The target was an HPP family protein from Neptuniibacter sp., or possibly one domain of it.

Target sequence: MPDLTSISARDIMSSHLLTVCESWSIQTLIDFFNDKKISGAPVLSKNGDIIGVVSLSDIINFDVNPSHSLNENPMSQYYLNTLEGYSPDELGLSNGNQHKNHLVSEIMTSKVIAVDIDESAAAIATEMSNNSIHRVFISNRREICGVVSSLDILKLFDNAA

Starting binder sequence: MDEAFVRAALRSVTPQTARIIERLVEAYDVPAPGLTGEERREHGEIVLRLIAYLVRLDEARRQ

Modelled complex:
């Protein structure tokens, strides 16, 4: 059993933090996710502030929800989480007029949760559970420097036997 | 959940898409404690919608 109170965000975070812009089209977002082989990123304002997060699940929810309303259904998110780790190309996402005509800001989640770089993995897991989120950003001196996913936490328990 | 639809979808898509559909079905099959019959039905509807979406994407990719 790993001691989650002794493992810190610094020890487990991904420090290669790629960001996207709120004013990008969804198509530009898809192209970026494919190019960089990622499925989620923080969203920046034109001023460089982190104002949200966007993921492959937001794109899929946009595509399957006829209203394009961002009232996320927690049941839907449970299944969308099984698609984490696929690129848009692997799922077969392709060009669509709706992707060219709609912006990242329209599908992103505006709730951004960050914890300090010295916080424990236990605190991060608690934050994920309390806020029903799968990614927590890591700050150092008020600057976002990394991200920890729920998968990163689970990997601490995944000993190859 | 409409099992005939799922079987037809699995036969009609590429192996890559089939593996993705199977992961969704596996997530649906794992019992969650405390689900009502209504909630279970709602889960099934969500999964079927996602499968139909994946089939549509698979067809478009092959065109």
């Amino acid at each position: 059993m790993p001691d989650l109170t002794s493992i810190s965000a610094r020890d487990i975070m991904s420090s290669h933090l790629l960001t996207v812009c709120e004013s990008w089209s969804i198509q530009t977002l898809i192209d970026f996710f494919n190019d960089k082989k990622i499925s989620g990123a923080p969203v920046l304002s034109k001023n460089g502030d982190i104002i949200g997060v966007v993921s492959l699940s937001d794109i899929i929810n946009f595509d399957v929800n006829p209203s394009h309303s961002l009232n996320e259904n927690p049941m839907s998110q449970y299944y969308l989480n099984t698609l984490e780790g696929y690129s848009p190309d692997e799922l077969g996402l392709s060009n669509g007029n709706q992707h060219k005509n709609h912006l990242v800001s329209e599908i992103m989640t505006s709730k951004v949760i960050a914890v300090d770089i010295d916080e424990s993995a236990a605190a991060i897991a608690t934050e994920m559970s309390n806020n029903s989120i799968h990614r927590v950003f890591i700050s150092n001196r008020r600057e976002i420097c990394g991200v920890v996913s729920s998968l990163d936490i689970l990997k601490l328990f995944d000993n190859a036997a | 959940m409409d099992e005939a639809f799922v079987r037809a979808a699995l036969r009609s898509v590429t192996p890559q898409t089939a593996r993705i559909i199977e992961r969704l079905v596996e997530a649906y099959d794992v019992p969650a404690p405390g689900l009502t019959g209504e909630e279970r039905r709602e889960h099934g509807e969500i999964v079927l919608r996602l499968i139909a979406y994946l089939v549509r994407l698979d067809e478009a990719r092959r065109q």

The structures and binding changes all came from a computational model judging predicted interfaces, and none was measured.

With V47→Y, the binder appeared in the model to bind the target less tightly. V47, on the binder's third helix, lay against target Y79, and the tyrosine reached only that same residue. The larger ring gained no new partner and may have fitted the space less well. The starting design remained the reference.

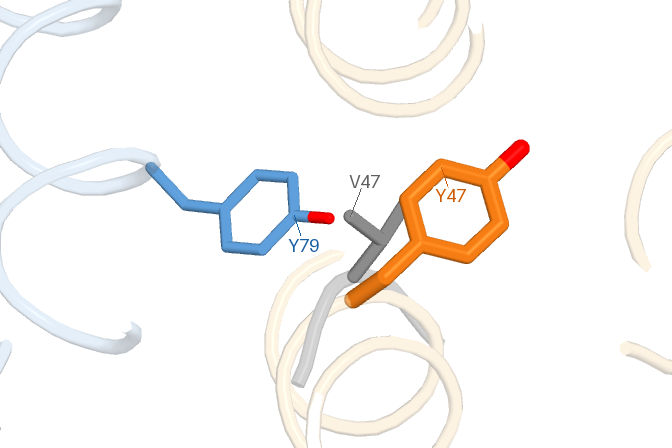
V47→Y beside target Y79, with the old side chain in gray, the new one in orange and the target's residues in blue. Throughout, dashed lines are the polar contacts of just the one model drawn; the text follows the consensus of the predictions, so the two can differ.

In the event of R49→E, predicted affinity stayed about level. Arginine and glutamate both rested against target V64 from the third helix. Since reversing the charge mattered so little, the contact probably relied on the nonpolar stem they share. The mutation was not kept.

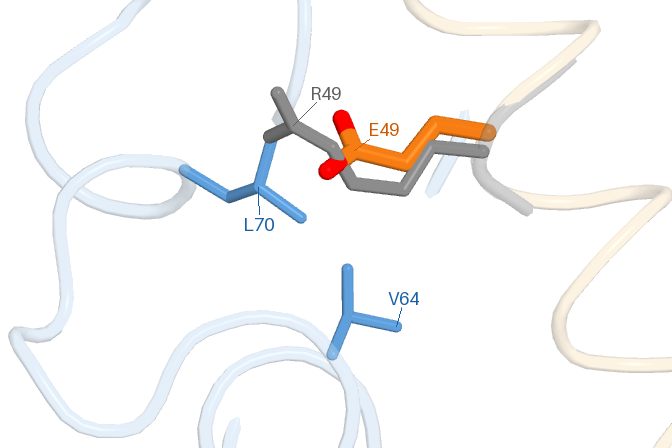
R49→E with target V64 and L70.

As for R23→Q/L24→A/E42→W, predicted binding suffered badly, and the model could not place the mutant reliably. On the binder's second helix, R23 had hydrogen-bonded to target Y86 and the backbone of T82, while L24 had touched target Y79 and L83. E42, on the third helix, had met target M75. Lost hydrogen bonds, a smaller hydrophobic side chain or a bulky tryptophan could each have contributed. All were discarded.

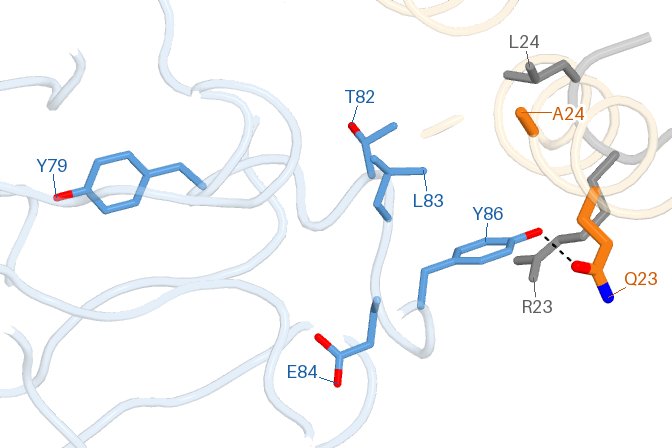
R23→Q/L24→A with target Y79, T82, L83, E84 and Y86.

With T14→S/A27→L/D29→E, the binder was predicted to grip the target better. Positions 14, in a loop, and 29, on the second helix, had no lasting target contact before or after. A27 had touched target Y79 and made a backbone hydrogen bond to Y78. Leucine lacked that bond but spread across target Y78, Y79 and T82. Elsewhere, binder L50 gained target L83, while R23 lost its hydrogen bonds. Wider hydrophobic coverage was a plausible cause, though no mutation was tested alone. This mutant became the reference.

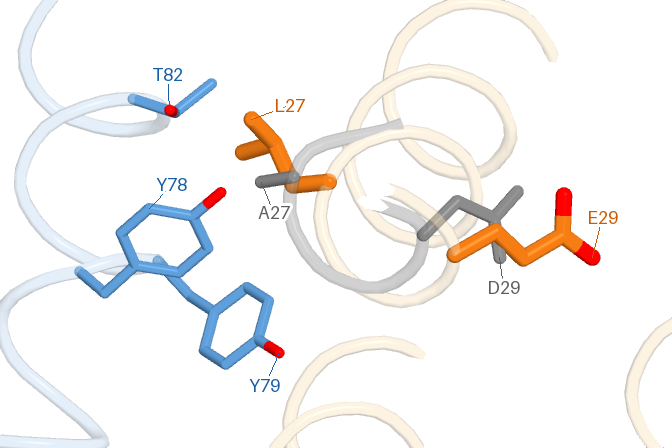
A27→L/D29→E with target Y78, Y79 and T82.

Once R61→Y was engineered in, the target was expected to find the binder a far looser partner, and the docking became uncertain. R61, near the end of the third helix, had hydrogen-bonded to the backbone of target D89. Arginine's long reach and hydrogen-bond donors suit an exposed carbonyl, a role that a stiff tyrosine presumably could not fill. R61 stayed.

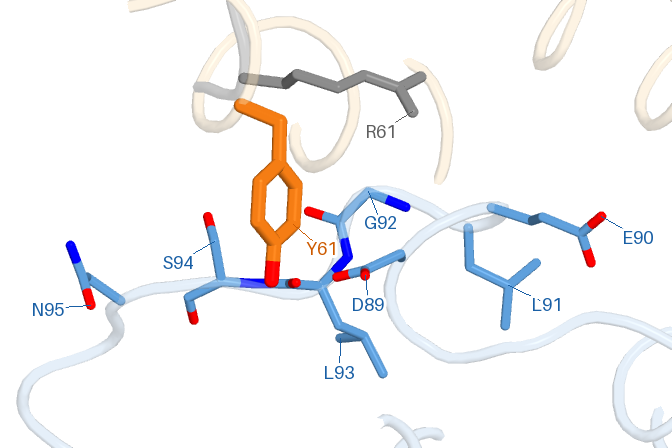
R61→Y, laid onto the reference pose, with the target stretch from D89 to N95.

The V47→L mutant was a much weaker binder than the reference in the prediction. Leucine only grazed target Y79, and a new contact from binder Y28 to that ring did not compensate. Leucine did poorly despite being smaller than the tyrosine tried earlier, so valine's compact, branched shape seemed to matter beyond size alone. Valine was retained.

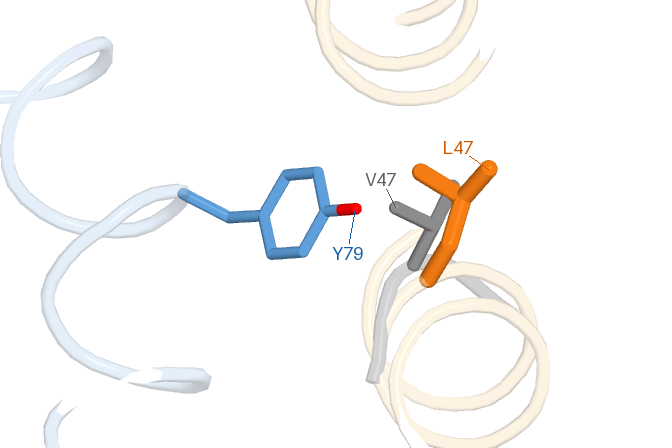
V47→L with target Y79.

With I46→H, the binder appeared to bind far less tightly in the model, which found no dependable arrangement for the pair. I46, on the third helix, had sat against target M75, S76 and Y79. A polar imidazole was probably a poor match for this largely nonpolar patch, and it was dropped.

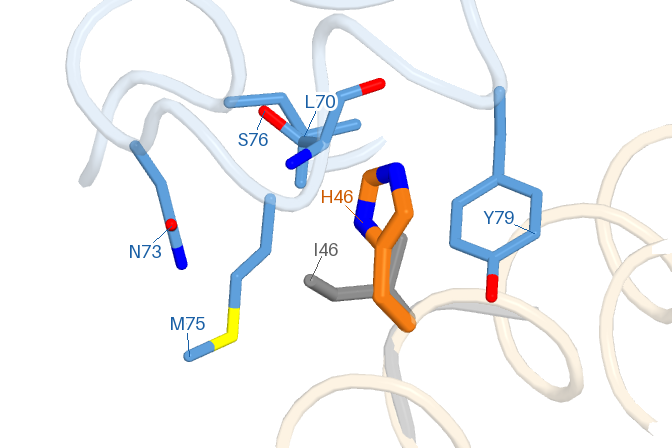
I46→H, laid onto the reference pose, with target L70, N73, M75, S76 and Y79.

In the event of I20→K, computed affinity fell sharply, and the binder's position was left in doubt. From the second helix, I20 had nestled against target Y86 and L91. Lysine would have put a charge between an aromatic ring and a leucine, where shedding water is likely to be costly. Isoleucine stayed.

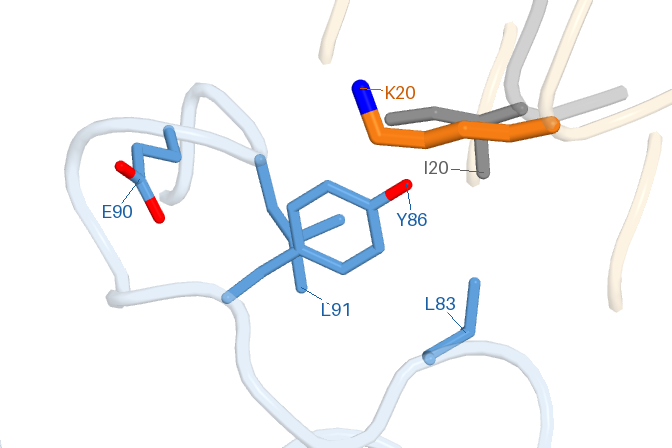
I20→K with target L83, Y86, E90 and L91.

On the matter of R23→H, predicted binding improved. In the reference, R23 merely leaned on target T82, having lost its earlier bonds. Histidine restored a hydrogen bond to target Y86, and its shorter, less flexible side chain may have held that bond more readily. This mutant became the reference.

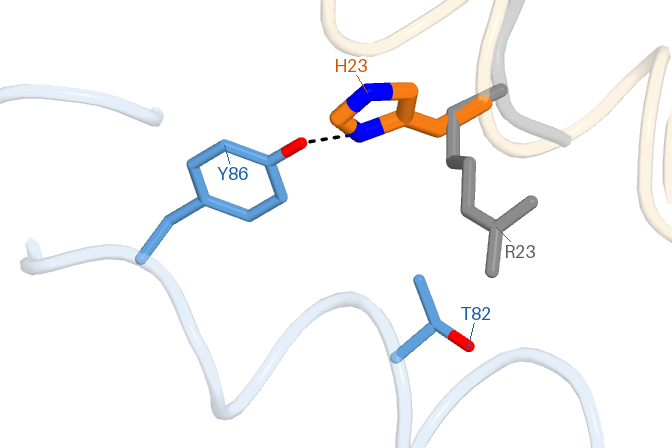
R23→H with target T82 and Y86.

With P31→R, the modelled grip on the target was about the same. P31, at the end of the second helix, had made no consistent contact, whereas arginine lay against target Y78. Binder L27 also gained a backbone hydrogen bond to Y78, and binder Y28 met target Y79. These extra contacts brought no clear benefit, for reasons the structure did not reveal. The reference was unchanged.

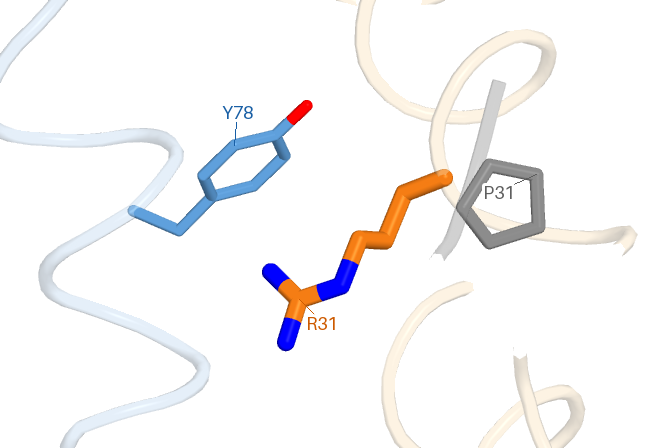
P31→R with target Y78.

With H43→M built in, the binder was predicted to be a far looser partner, with no trustworthy placement on the target. H43, on the third helix, had touched target M75 and Y79 and hydrogen-bonded to Y79. Methionine could offer nonpolar surface but could not replace that bond, which suggested that the polar ring mattered. Histidine was kept.

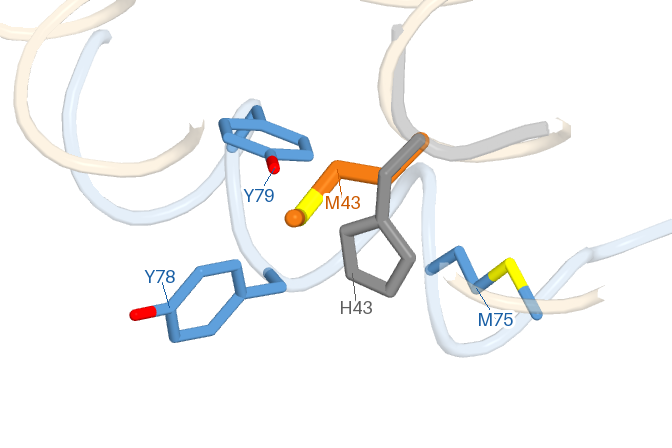
H43→M, laid onto the reference pose, with target M75, Y78 and Y79.

The I46→F mutant was about equal to the reference in predicted binding. Phenylalanine kept isoleucine's contacts with target M75, S76 and Y79 and added V64 and L80. The second helix rearranged its contacts, however: Q16 gained target Y86, I20 traded target L91 for L83, L24 traded L83 for T82, and H23 lost its bond to Y86. Gains and losses may have cancelled. The site evidently had room for a ring, pointing to polarity as histidine's earlier problem. The reference stood.

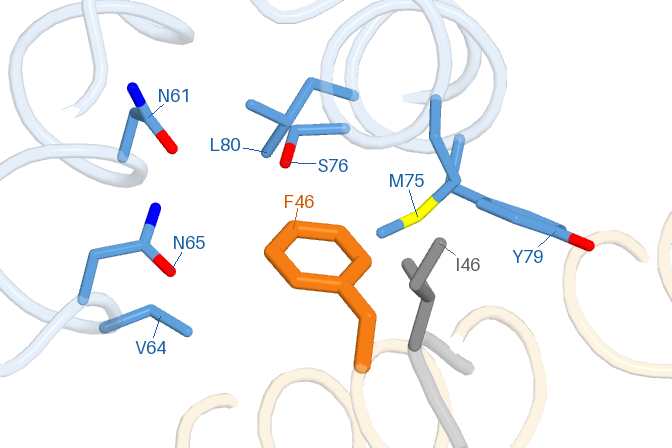
I46→F with target N61, V64, N65, M75, S76, Y79 and L80.

With L24→A/Y28→K/E39→F/L50→A, the binder appeared to bind much less tightly, and the model settled on no reliable complex. L24 had contacted target Y79 and L83, and L50 had also met L83. Binder Y28 had only brushed target Y79, while E39, on the third helix, had touched target M75. Trimming both leucines probably hollowed out the interface around L83, although the other mutations could have shared the blame. None was kept.

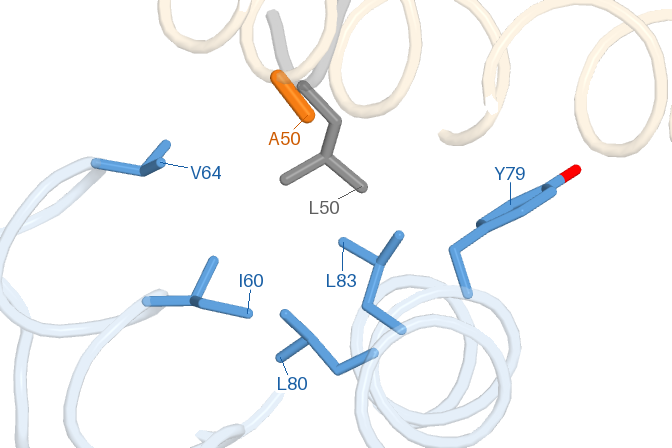
L50→A, laid onto the reference pose, with target I60, V64, Y79, L80 and L83.

In the event of R19→M/R49→P/L57→I, predicted affinity decreased. Position 19, on the second helix, stayed clear of the target, and isoleucine at 57, on the third, kept leucine's contacts with target G92 and L93. R49 had hydrogen-bonded to target N65 in the reference, whereas proline only skimmed V64. Binder L50 lost target L83, though L27, H43 and Y53 gained contacts. Since glutamate had been tolerated at 49, proline's strain on the helix was a plausible but untested explanation. The mutant was set aside.

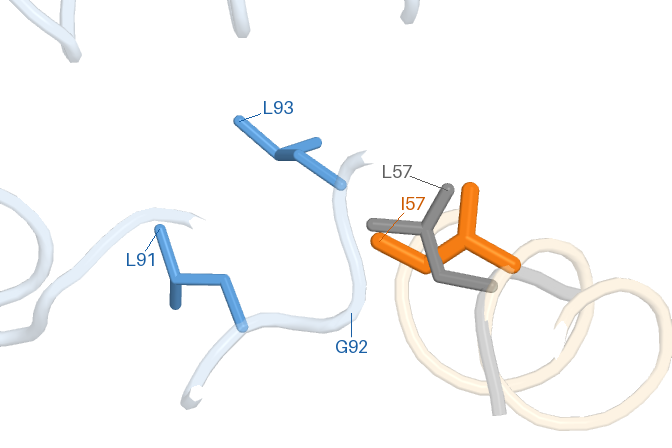
L57→I with target L91, G92 and L93.

As for F5→E/P31→R/I46→F/L57→N, predicted binding improved. Position 5, on the first helix, had no lasting target contact either way. R31 again met target Y78, and F46 added target L80 to isoleucine's partners. N57 gave up target L93, kept G92 and hydrogen-bonded to the backbone of L91, a natural role for a small amide. Binder L27 gained its backbone bond to target Y78, Y28 met Y79 and L50 reached V64, while E39 left M75. P31→R and I46→F had each been neutral alone, so the gain could have come from the other mutations or from the combination. This mutant became the reference.

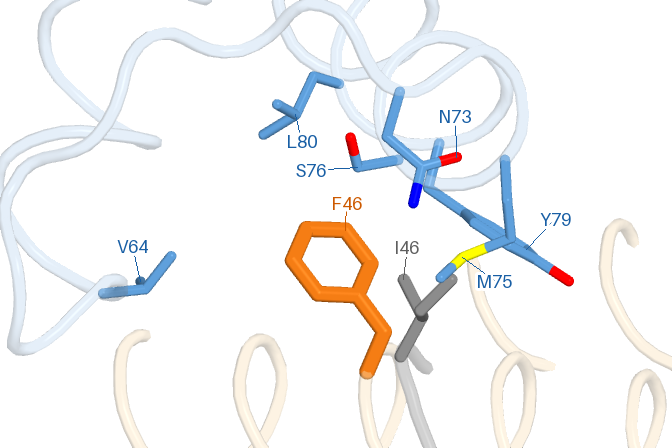
I46→F with target V64, N73, M75, S76, Y79 and L80.

With I20→K/L27→F/H43→F/R61→T, the binder was expected to grip far worse, and its docking was unresolved. I20→K, already damaging alone, again put a charge by target Y86 and L91. F43 could not reproduce histidine's bond to target Y79, and T61 was probably too short for the backbone of target D89 and E90. The effect of enlarging L27 against target Y78, Y79 and T82 could not be separated out. The reference was retained.

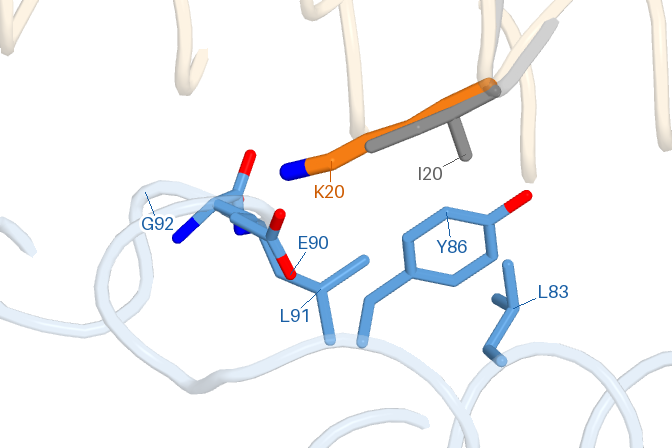
I20→K, laid onto the reference pose, with target L83, Y86, E90, L91 and G92.

Once L24→F/L27→P/F46→D/Y53→H was introduced, the target was predicted to find the binder a much looser partner, and no credible complex emerged. Phenylalanine might have crowded target Y79 and L83, proline might have distorted the second helix, and aspartate brought charge to the patch around target M75 and L80. Y53, on the third helix, had covered target I60, D63, V64 and L93 and hydrogen-bonded to D63, a span histidine was unlikely to match. No single cause could be assigned, and all were dropped.

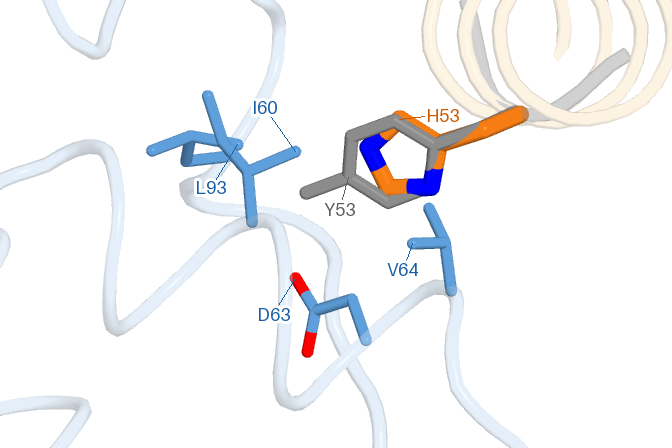
Y53→H, laid onto the reference pose, with target I60, D63, V64 and L93.

The best design carried F5→E/T14→S/R23→H/A27→L/D29→E/P31→R/I46→F/L57→N. It was predicted to bind far better than the starting design, with a confidently modelled interface.

Final binder sequence: MDEAEVRAALRSVSPQTARIIEHLVELYEVRAPGLTGEERREHGEFVLRLIAYLVRNDEARRQ

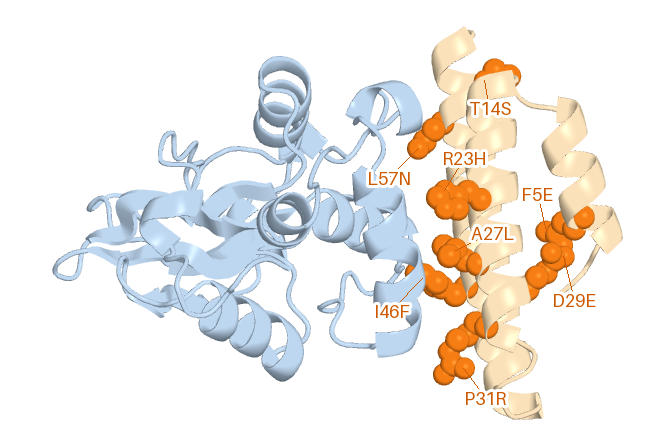
The whole final complex, with the target in pale blue, the binder in pale orange and the side chains that differ from the start as orange spheres.

Overall, the predictions favored a hydrophobic face on the binder's second and third helices, fitted around target Y79 and its neighbors. That meant isoleucine at 20 for target Y86 and L91, compact valine at 47 for Y79, and isoleucine or phenylalanine at 46 for the M75 patch. The best design also had leucines at 24, 27 and 50 and tyrosine at 53, though these positions were only varied alongside others.

Among polar contacts, the predictions favored histidine at 23 for target Y86, histidine at 43 for Y79, and arginine at 61 for the backbone of D89 and E90. Asparagine at 57, bonded to the backbone of target L91, belonged to a successful combination but was never isolated. Binder positions 31 and 49 tolerated the single mutations tried there.

The predictions argued against charge at 20, a polar ring at 46, leucine or tyrosine at 47, and replacing the hydrogen-bonding side chains at 43 and 61 with methionine and tyrosine, respectively. Less directly, they discouraged trimming the interface leucines or placing proline within the contacting helices. Extra contacts alone did not ensure better predicted binding.